Antibody edits against a Lachnospiraceae nucleotidyltransferase domain

The target is a nucleotidyltransferase domain-containing protein from Lachnospiraceae: MTSDEYFDAVKALLKQYDVKRAVLFGSRAKGTATPHSDFDIAVSGVEDIDGLRDAIYDIPSLFSTDIVDLDRPLSQNLREDIEQYGIQI

The starting Fv, with VH and VL each numbered sequentially: VH: EVQLVESGGGVVQPGGSLRLSCAASGFNFEYFPMSWIRQAPGKGLEWVSGISHDGSTIYYRDSVKGRFTISRDNSRKTLYLQMNSLRAEDTAVYYCARAKGKSGIGSALDYWGQGTTVTVSS VL: DIVMTQTPLSLPVTPGEPASISCRSNQDLLNEDGNYLLEWYLQKPGQSPRLLIYKADWQASGVPDRFSGSGAGTDFTLRISRVEAEDVGVYYCMQSLELPLTFGQGTKVDIK

Co-folded model of the target and the binder:
């Protein structure tokens, strides 16, 4: 599975879980990613965020995604990364 | 739901052997590195060994190297720890745990089993 | 091996008050992606450990908001903003930068 195919699968799950807003951040948003870098995605408006996390981790791939909940308090470091480099998806 | 269930613990004399198993369910086991961690009675946590998703990369803490063998069977979704030449200081609860990062071995441990008890006693 | 040192080793608490635990490493935990590879776990009495925080300040799945992590370099802190009775147990920091993975000695949090 290519990183583009994986990312398409992640976006399909975001839609399935009715995510209201999603922002790609981290190395893939900064343009510093390696071919196997994780995906970092901030989300809001998700009723079952833990179900979303589990479904994403079950994608049959070596790629992985970390999900940050924008509806909960964020560390200053995470907030700044999302604001400075985030790409709405 | 992610579940990890360890088995194979017991009481054994010094110099003896045991084989621990960790049955995984609720996730695609074959994409995740796995670890064994132990905790001696009344003591802290100690990482023992880890194995990459396909078994191609393995690491042991020095105190068990040459005595313990980690392995996995991805078709059976099971992690193993063969423990040979057991010593009193190996007495502990042994946990299996899933690595959050899928590449390599070393990362945060996001799901842990309930543990299985190994007692090495004369 | 990277050595992790926790302070205090024992922390009596009163429900409703804040609590903090320190973890210090003997080398910088920064990785090539700019993350500090430091984790926090809670082991409640009679239970296996549970991941609370990873990458120093990322909250793990299902963890209450009262738990937060901070720090950089070699010095890290876990904070509980308002301690609840269910928060008793032993807290461990762990570094995940290098193998072997290594834990701090643990901090036992208990009600006064």
């Amino acid at each position: 599975m290519t990183s583009d195919e994986y990312f398409d699968a992640v976006k399909a799950l975001l839609k399935q879980y009715d995510v209201k807003r999603a922002v790609l951040f981290g190395s893939r948003a900064k343009g510093t990613a390696t071919p196997h870098s994780d995906f970092d995605i901030a989300v809001s408006g998700v009723e079952d965020i833990d179900g979303l996390r589990d479904a994403i981790y079950d994608i049959p791939s070596l790629f992985s995604t970390d999900i940050v909940d924008l509806d909960r308090p964020l560390s200053q470091n995470l907030r700044e990364d999302i604001e400075q480099y985030g790409i709405q998806i | 739901e992610v579940q990890l269930v360890e088995s194979g613990g017991g009481v054994v004399q010094p110099g003896g052997s045991l084989r621990l198993s960790c049955a995984a369910s609720g996730f695609n086991f074959e994409y995740f590195p796995m670890s064994w961690i132990r905790q001696a009675p009344g003591k802290g946590l100690e990482w023992v060994s880890g194995i990459s998703h396909d078994g191609s990369t393995i690491y042991y803490r020095d105190s068990v190297k040459g005595r313990f063998t980690i392995s996995r069977d991805n078709s059976r979704k099971t992690l193993y720890l063969q423990m040979n030449s057991l010593r009193a200081e190996d007495t502990a609860v042994y946990y299996c745990a899933r690595a959050k990062g899928k590449s390599g071995i070393g990362s945060a441990l996001d799901y842990w089993g309930q543990g299985t008890t190994v007692t090495v006693s004369s | 091996d990277i050595v992790m040192t926790q302070t205090p080793l024992s922390l009596p608490v009163t429900p409703g008050e804040p609590a903090s635990i320190s973890c210090r490493s003997n080398q910088d935990l920064l990785n090539e992606d700019g993350n500090y590879l430091l984790e926090w776990y809670l082991q409640k009495p009679g239970q296996s450990p549970r991941l609370l925080i990873y990458k120093a300040d990322w909250q793990a799945s299902g963890v209450p908001d009262r738990f937060s992590g901070s720090g950089a370099g070699t010095d890290f802190t876990l904070r509980i903003s308002r301690v609840e009775a269910e928060d008793v147990g032993v807290y461990y920091c762990m570094q995940s930068l290098e193998l072997p993975l290594t834990f701090g000695q643990g901090t036992k949090v208990d009600i006064k």

All structures and binding outcomes here are computer predictions, not measurements.

Round 1 changes A to P at VH position 108 and W to R at VL position 58, and the pair is predicted to boost binding. The tryptophan lies against a mixed patch of the target: hydrophobic F25, V68 and L78, and the acidic strand residues D40 and D66. Arginine keeps F25 and L78 and forms salt bridges to both acids, although VL Y54 loses its hydrogen bond to target D66. Charge pairing is a plausible explanation, but the proline, which makes no lasting contact, may also contribute. This becomes the current lead.

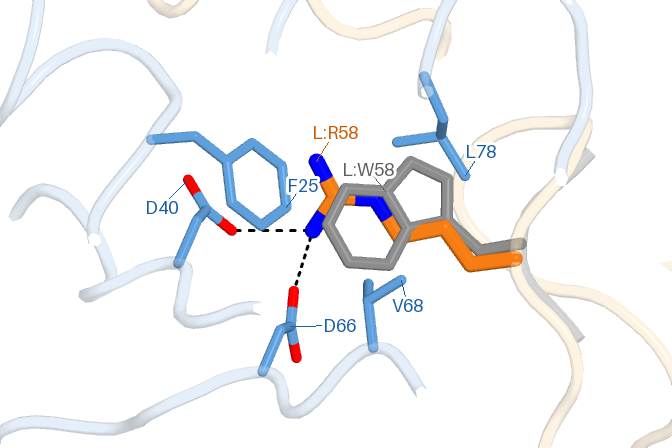
VL W to R at position 58 near target F25, D40, D66, V68 and L78, with the old side chain gray, the new orange and the target blue. Throughout, dashed lines are the polar contacts of just the one model drawn; the text follows the consensus of the predictions, so the two can differ.

Round 2, F to L at VH position 32 with D to G at VL position 57, is expected to reduce affinity. Leucine still rests against target Y57, but glycine gives up the aspartate's hydrogen bond to target S75 and its contact with L78. That is the more visible loss, though the missing aromatic ring could matter too.

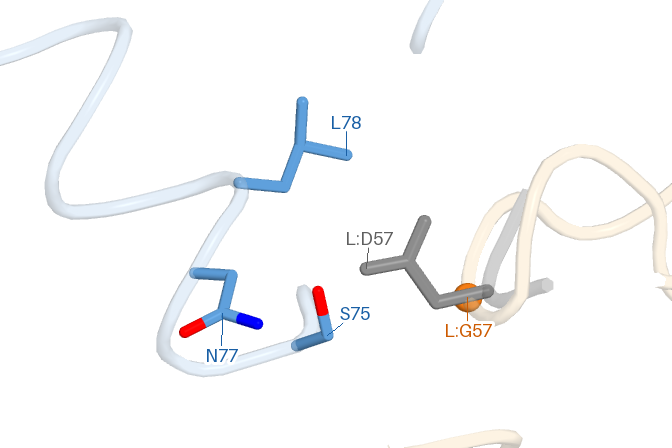
VL D to G at position 57, with target S75, N77 and L78.

In round 3, VL takes D to L at position 57 and Q to E at position 59, which is predicted to diminish binding. The hydrogen bonds to target S75 and R72 both disappear. Glutamate might seem a natural partner for that arginine, yet it only grazes it.

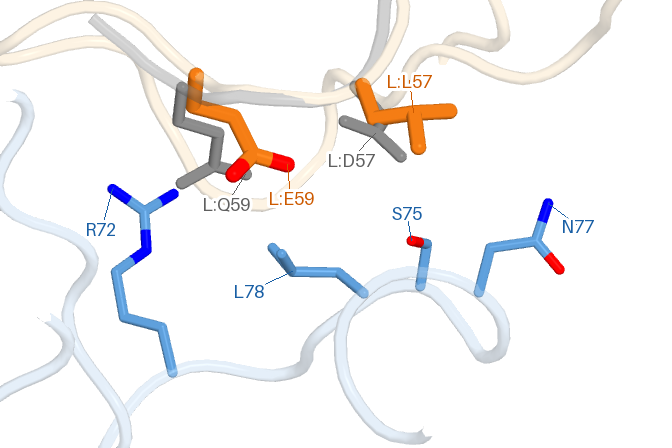
VL D to L at position 57 and Q to E at position 59, with target R72 and S75.

Round 4 edits VH, Y to I at position 31 and H to D at position 53, and is expected to reduce affinity sharply. The original rings cover a target loop, tyrosine against P60 and S61, histidine against L62. Neither replacement makes substantial contact, suggesting that this loop favors broad side chains.

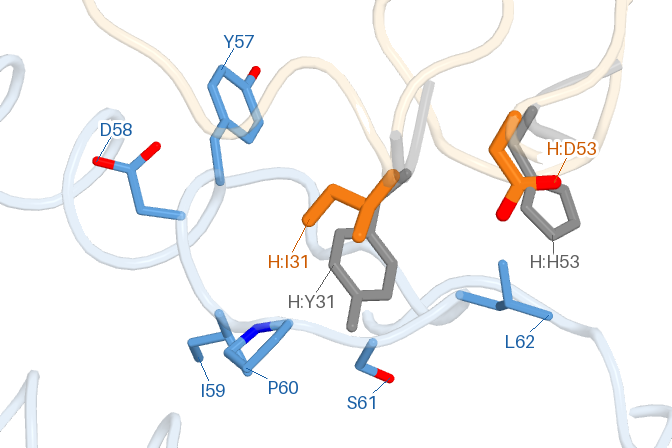
VH Y to I at position 31 and H to D at position 53, with target residues Y57 through L62.

With K to R at VL position 55, round 5 leaves predicted binding about the same. Lysine already pairs with target D38 and D66. Arginine adds D40, and VL Y54 regains its hydrogen bond, but the extra contacts bring no evident benefit. Either positive side chain seems sufficient, and the current lead keeps lysine.

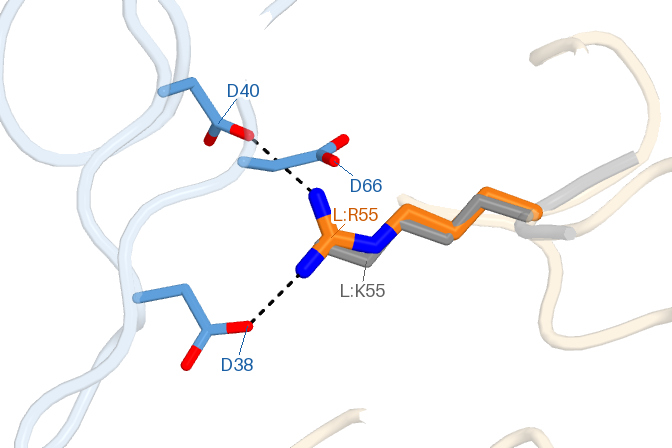
VL K to R at position 55, with target D38, D40 and D66.

Round 6 makes a single edit, G to S at VH position 101, and is expected to enhance affinity. Where glycine only brushes target S64, serine hydrogen bonds to the target's loop residue D38. Neighboring VH K102 also settles against target Y57, while VL K55 lets go of D38. The new polar contact from CDR-H3 probably helps outweigh that loss, and the serine is carried forward.

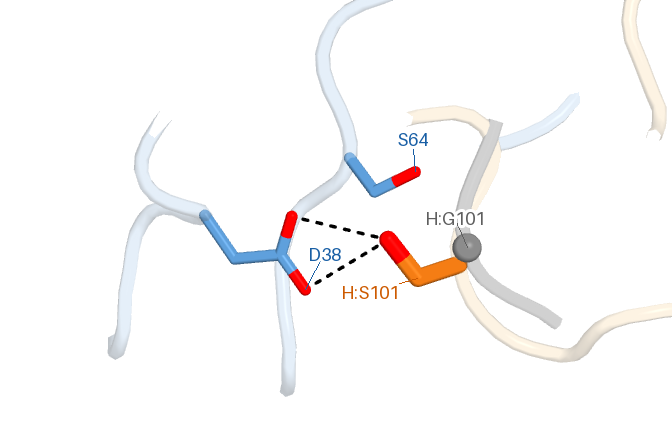
VH G to S at position 101, with target D38 and S64.

Round 7 combines S to N at position 52 and T to E at position 57, both in VH, and is predicted to boost binding. Neither CDR-H2 position holds a consistent contact with the target before or after, so the contacts do not explain the gain. Both edits join the current lead.

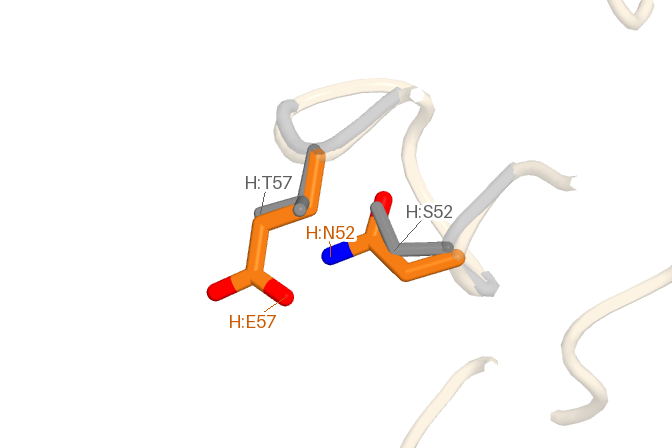
VH S to N at position 52 and T to E at position 57, with no target residue near enough to draw.

In round 8, R to M at VL position 58 is expected to reduce affinity. Methionine lies against target V68 and L78 but loses F25 and the salt bridges to D40 and D66. A new hydrogen bond from VL S61 to target R53 does not compensate. Because this edit stands alone, it supports the idea that the patch wants positive charge as well as nonpolar contact.

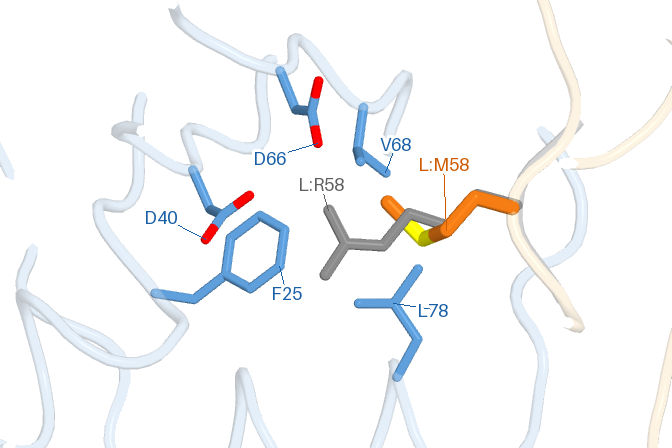
VL R to M at position 58, with target F25, D40, D66, V68 and L78.

Round 9 brings N to Y at VH position 28 and D to G at VL position 33, together predicted to diminish binding. Tyrosine still touches target D58 but lacks the asparagine's hydrogen bond to its backbone. Glycine drops the aspartate's hydrogen bonds to target S27 and S37. Either loss could be responsible.

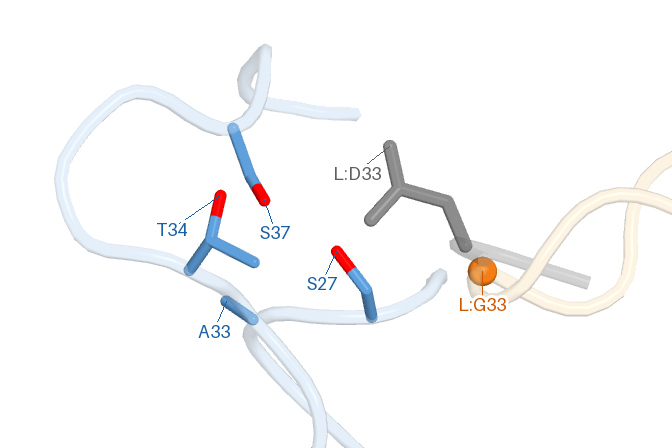
VL D to G at position 33, with target S27 and S37.

For round 10, the VL edits are D to L at position 33 and K to D at position 55, and they are expected to reduce affinity greatly. The binder shifts on the target, with leucine meeting F25, D66 and V68 instead of the two serines. VL position 55 loses its salt bridges to target D40 and D66, and VH K100 loses its own to D66. Aspartate facing an acidic surface is a likely cause, but two edits and a changed pose prevent a firm assignment.

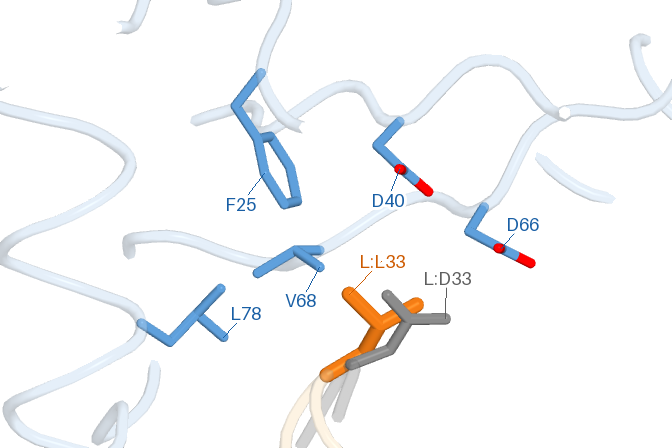
VL D to L at position 33, with the old binder overlaid on the new pose near target F25, D66 and V68.

Round 11, D to F at VH position 110 with Y to E at VL position 54, is predicted to diminish binding markedly. The VH aspartate has only a glancing contact with target Y57, and phenylalanine loses it. In the current lead, the VL framework tyrosine both leans on target D66 and hydrogen bonds to it, whereas glutamate puts a like charge beside that acid. VH K100 also loses its backbone hydrogen bond to target Y57, and VH S101 its bond to D38.

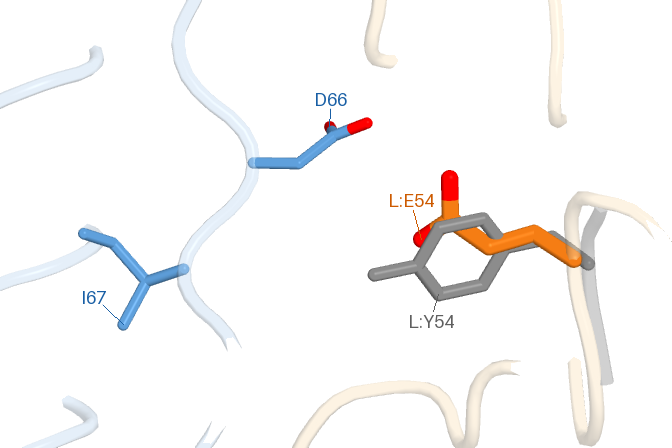
VL Y to E at position 54, with target D66 and I67.

Round 12 tries Y to K at VL position 54, which is expected to reduce affinity steeply. Lysine does form a salt bridge with target D66, but the same hydrogen bonds from VH K100 and S101 are lost as K100 finds target S64 and T65. Complementary charge evidently cannot replace the tyrosine, whose ring may help position CDR-H3.

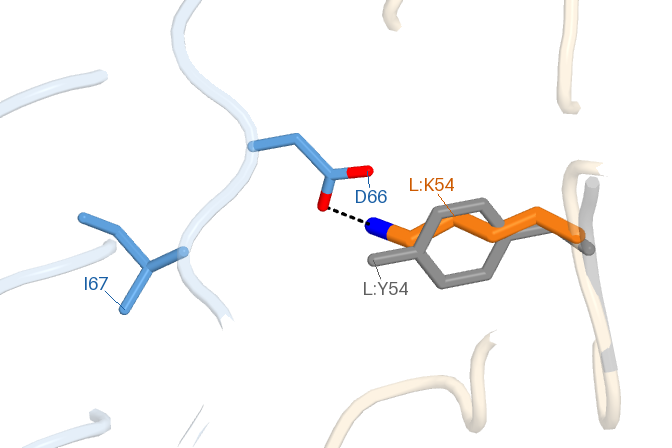
VL Y to K at position 54, with target D66 and I67.

In round 13, K to S at VH position 102 accompanies Y to E at VL position 54, a combination predicted to diminish binding severely. The lysine hydrogen bonds to the target backbone at Y57, I59 and S61 while lying along Y57 and L62. The much shorter serine only skims L62. Glutamate again confronts target D66, so the serine's own cost cannot be separated out.

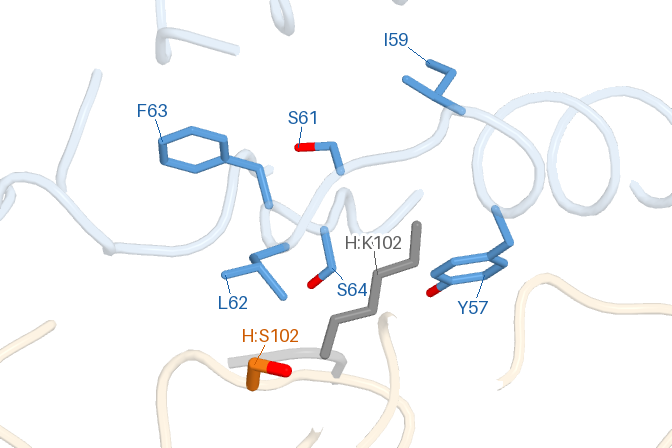
VH K to S at position 102, with target Y57, I59, S61 and L62.

Round 14 changes D to Q at position 33 and S to F at position 61 in VL, and is expected to reduce affinity. Glutamine stays against target S27 without hydrogen bonding to it or to S37. Phenylalanine likewise trades the serine's hydrogen bond to the target's helical D50 for simple contact. Bulk seems a poor substitute for hydrogen bonds at these polar sites.

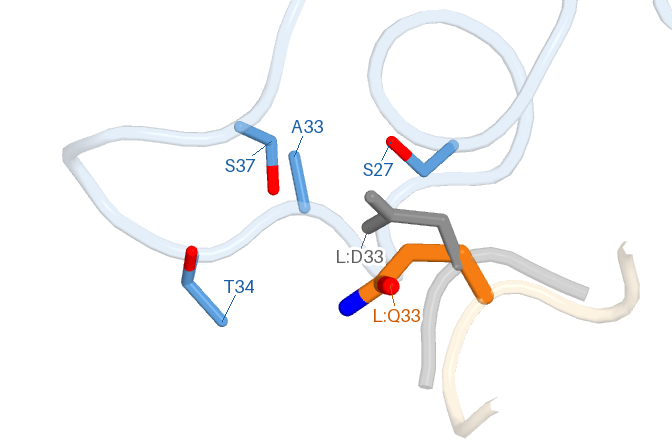
VL D to Q at position 33, with target S27 and S37.

The VH edits of round 15, K to R at position 102 and S to R at position 103, are predicted to diminish binding. VH R102 reproduces the lysine's contacts, and R103 gains a hydrogen bond to target H36, which serine scarcely reaches. However, VH S101 loses target D38, and VH K100 exchanges its backbone hydrogen bond to target Y57 for a side-chain one. The larger residues may unsettle the loop.

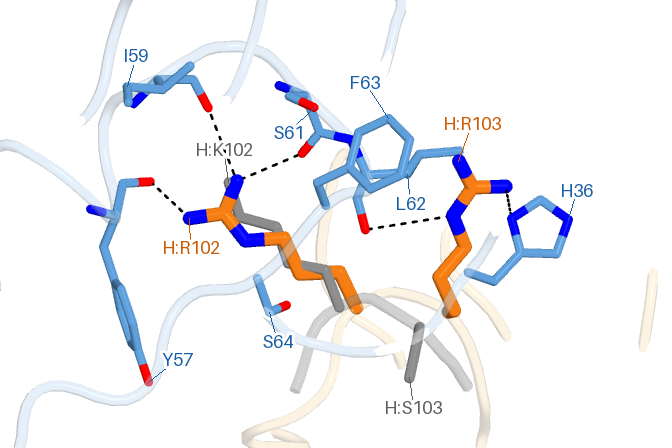
VH K to R at position 102 and S to R at position 103, with target H36, Y57 and L62.

Round 16, Q to D at VL position 59, is expected to leave affinity essentially unchanged. The hydrogen bond to target R72 becomes a salt bridge, apparently an even trade at this loop. The current lead retains glutamine.

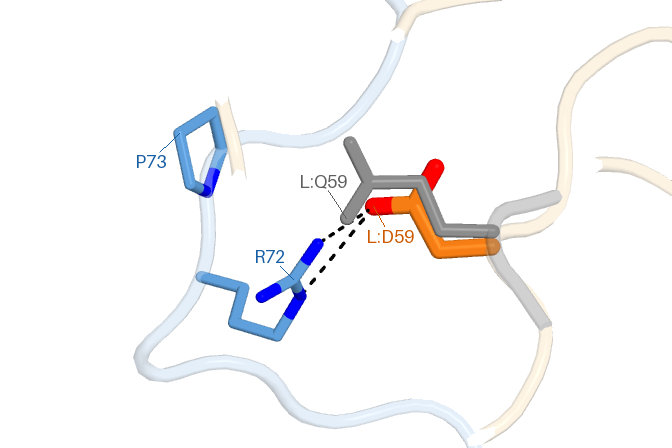
VL Q to D at position 59, with target R72 and P73.

In round 17, VL takes D to P at position 33 and Q to G at position 59, and the pair is predicted to diminish binding. Proline hardly meets target S27, and glycine no longer engages R72. Losing the hydrogen bonds to target S27, S37 and R72 probably accounts for the decline.

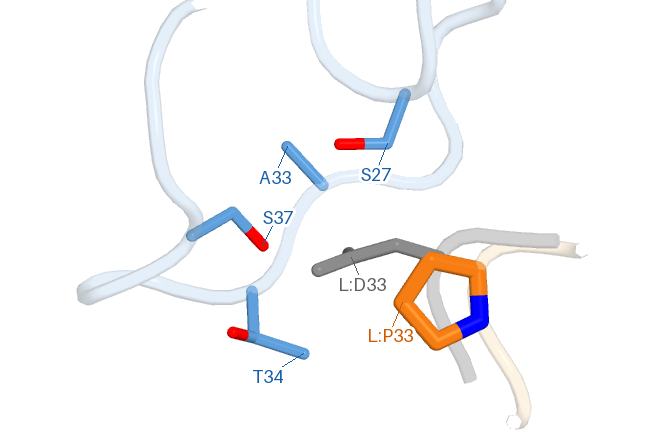
VL D to P at position 33, with target S27 and S37.

Round 18 changes Y to N at VL position 54 and is expected to reduce affinity sharply. Asparagine is polar but makes only marginal contact with target D66, and VH K100 again loses its backbone hydrogen bond to target Y57. Acidic, basic and neutral replacements all share that loss, which points to the tyrosine's size and shape.

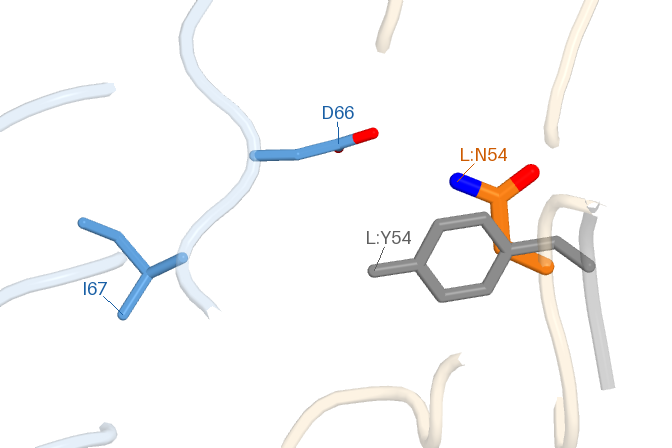
VL Y to N at position 54, with target D66 and I67.

The best design overall is the one from round 7, predicted to bind far better than the start. In VH it carries S to N at position 52, T to E at position 57, G to S at position 101 and A to P at position 108, and in VL, W to R at position 58.

Its sequence is: VH: EVQLVESGGGVVQPGGSLRLSCAASGFNFEYFPMSWIRQAPGKGLEWVSGINHDGSEIYYRDSVKGRFTISRDNSRKTLYLQMNSLRAEDTAVYYCARAKSKSGIGSPLDYWGQGTTVTVSS VL: DIVMTQTPLSLPVTPGEPASISCRSNQDLLNEDGNYLLEWYLQKPGQSPRLLIYKADRQASGVPDRFSGSGAGTDFTLRISRVEAEDVGVYYCMQSLELPLTFGQGTKVDIK

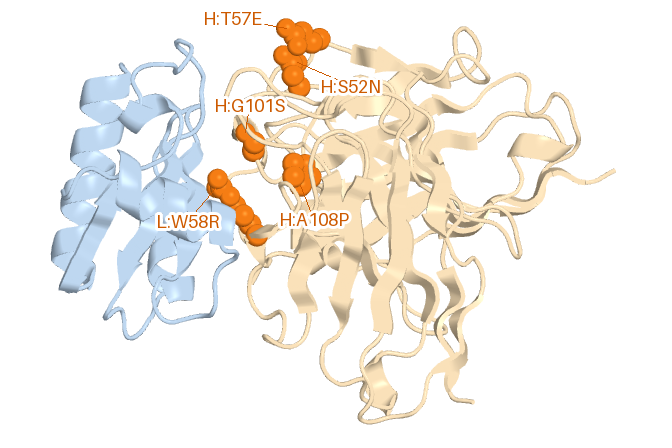
The final complex, with the target pale blue, the binder pale orange and side chains that differ from the start as orange spheres.

The predictions favor a binder that meets the target's acidic D40 and D66 with positive charge, supplied by VL R58, lysine or arginine at VL position 55, and VH K100. Alongside these they favor tyrosine at VL position 54 against target D66, and a small hydrogen bond donor at VH position 101 for target D38.

Paired edits suggest the rest, less firmly. The target stretch from Y57 to L62 appears to prefer rings at VH positions 31, 32 and 53, and a long basic side chain at VH position 102 to reach its backbone. Elsewhere, the predictions favor keeping the hydrogen bonds of VH N28 and VL D33, D57 and S61, with glutamine or aspartate at VL position 59. They argue against placing acids near target D66, swapping polar contacts for glycine or hydrophobic bulk, and adding contacts at the expense of those CDR-H3 already makes.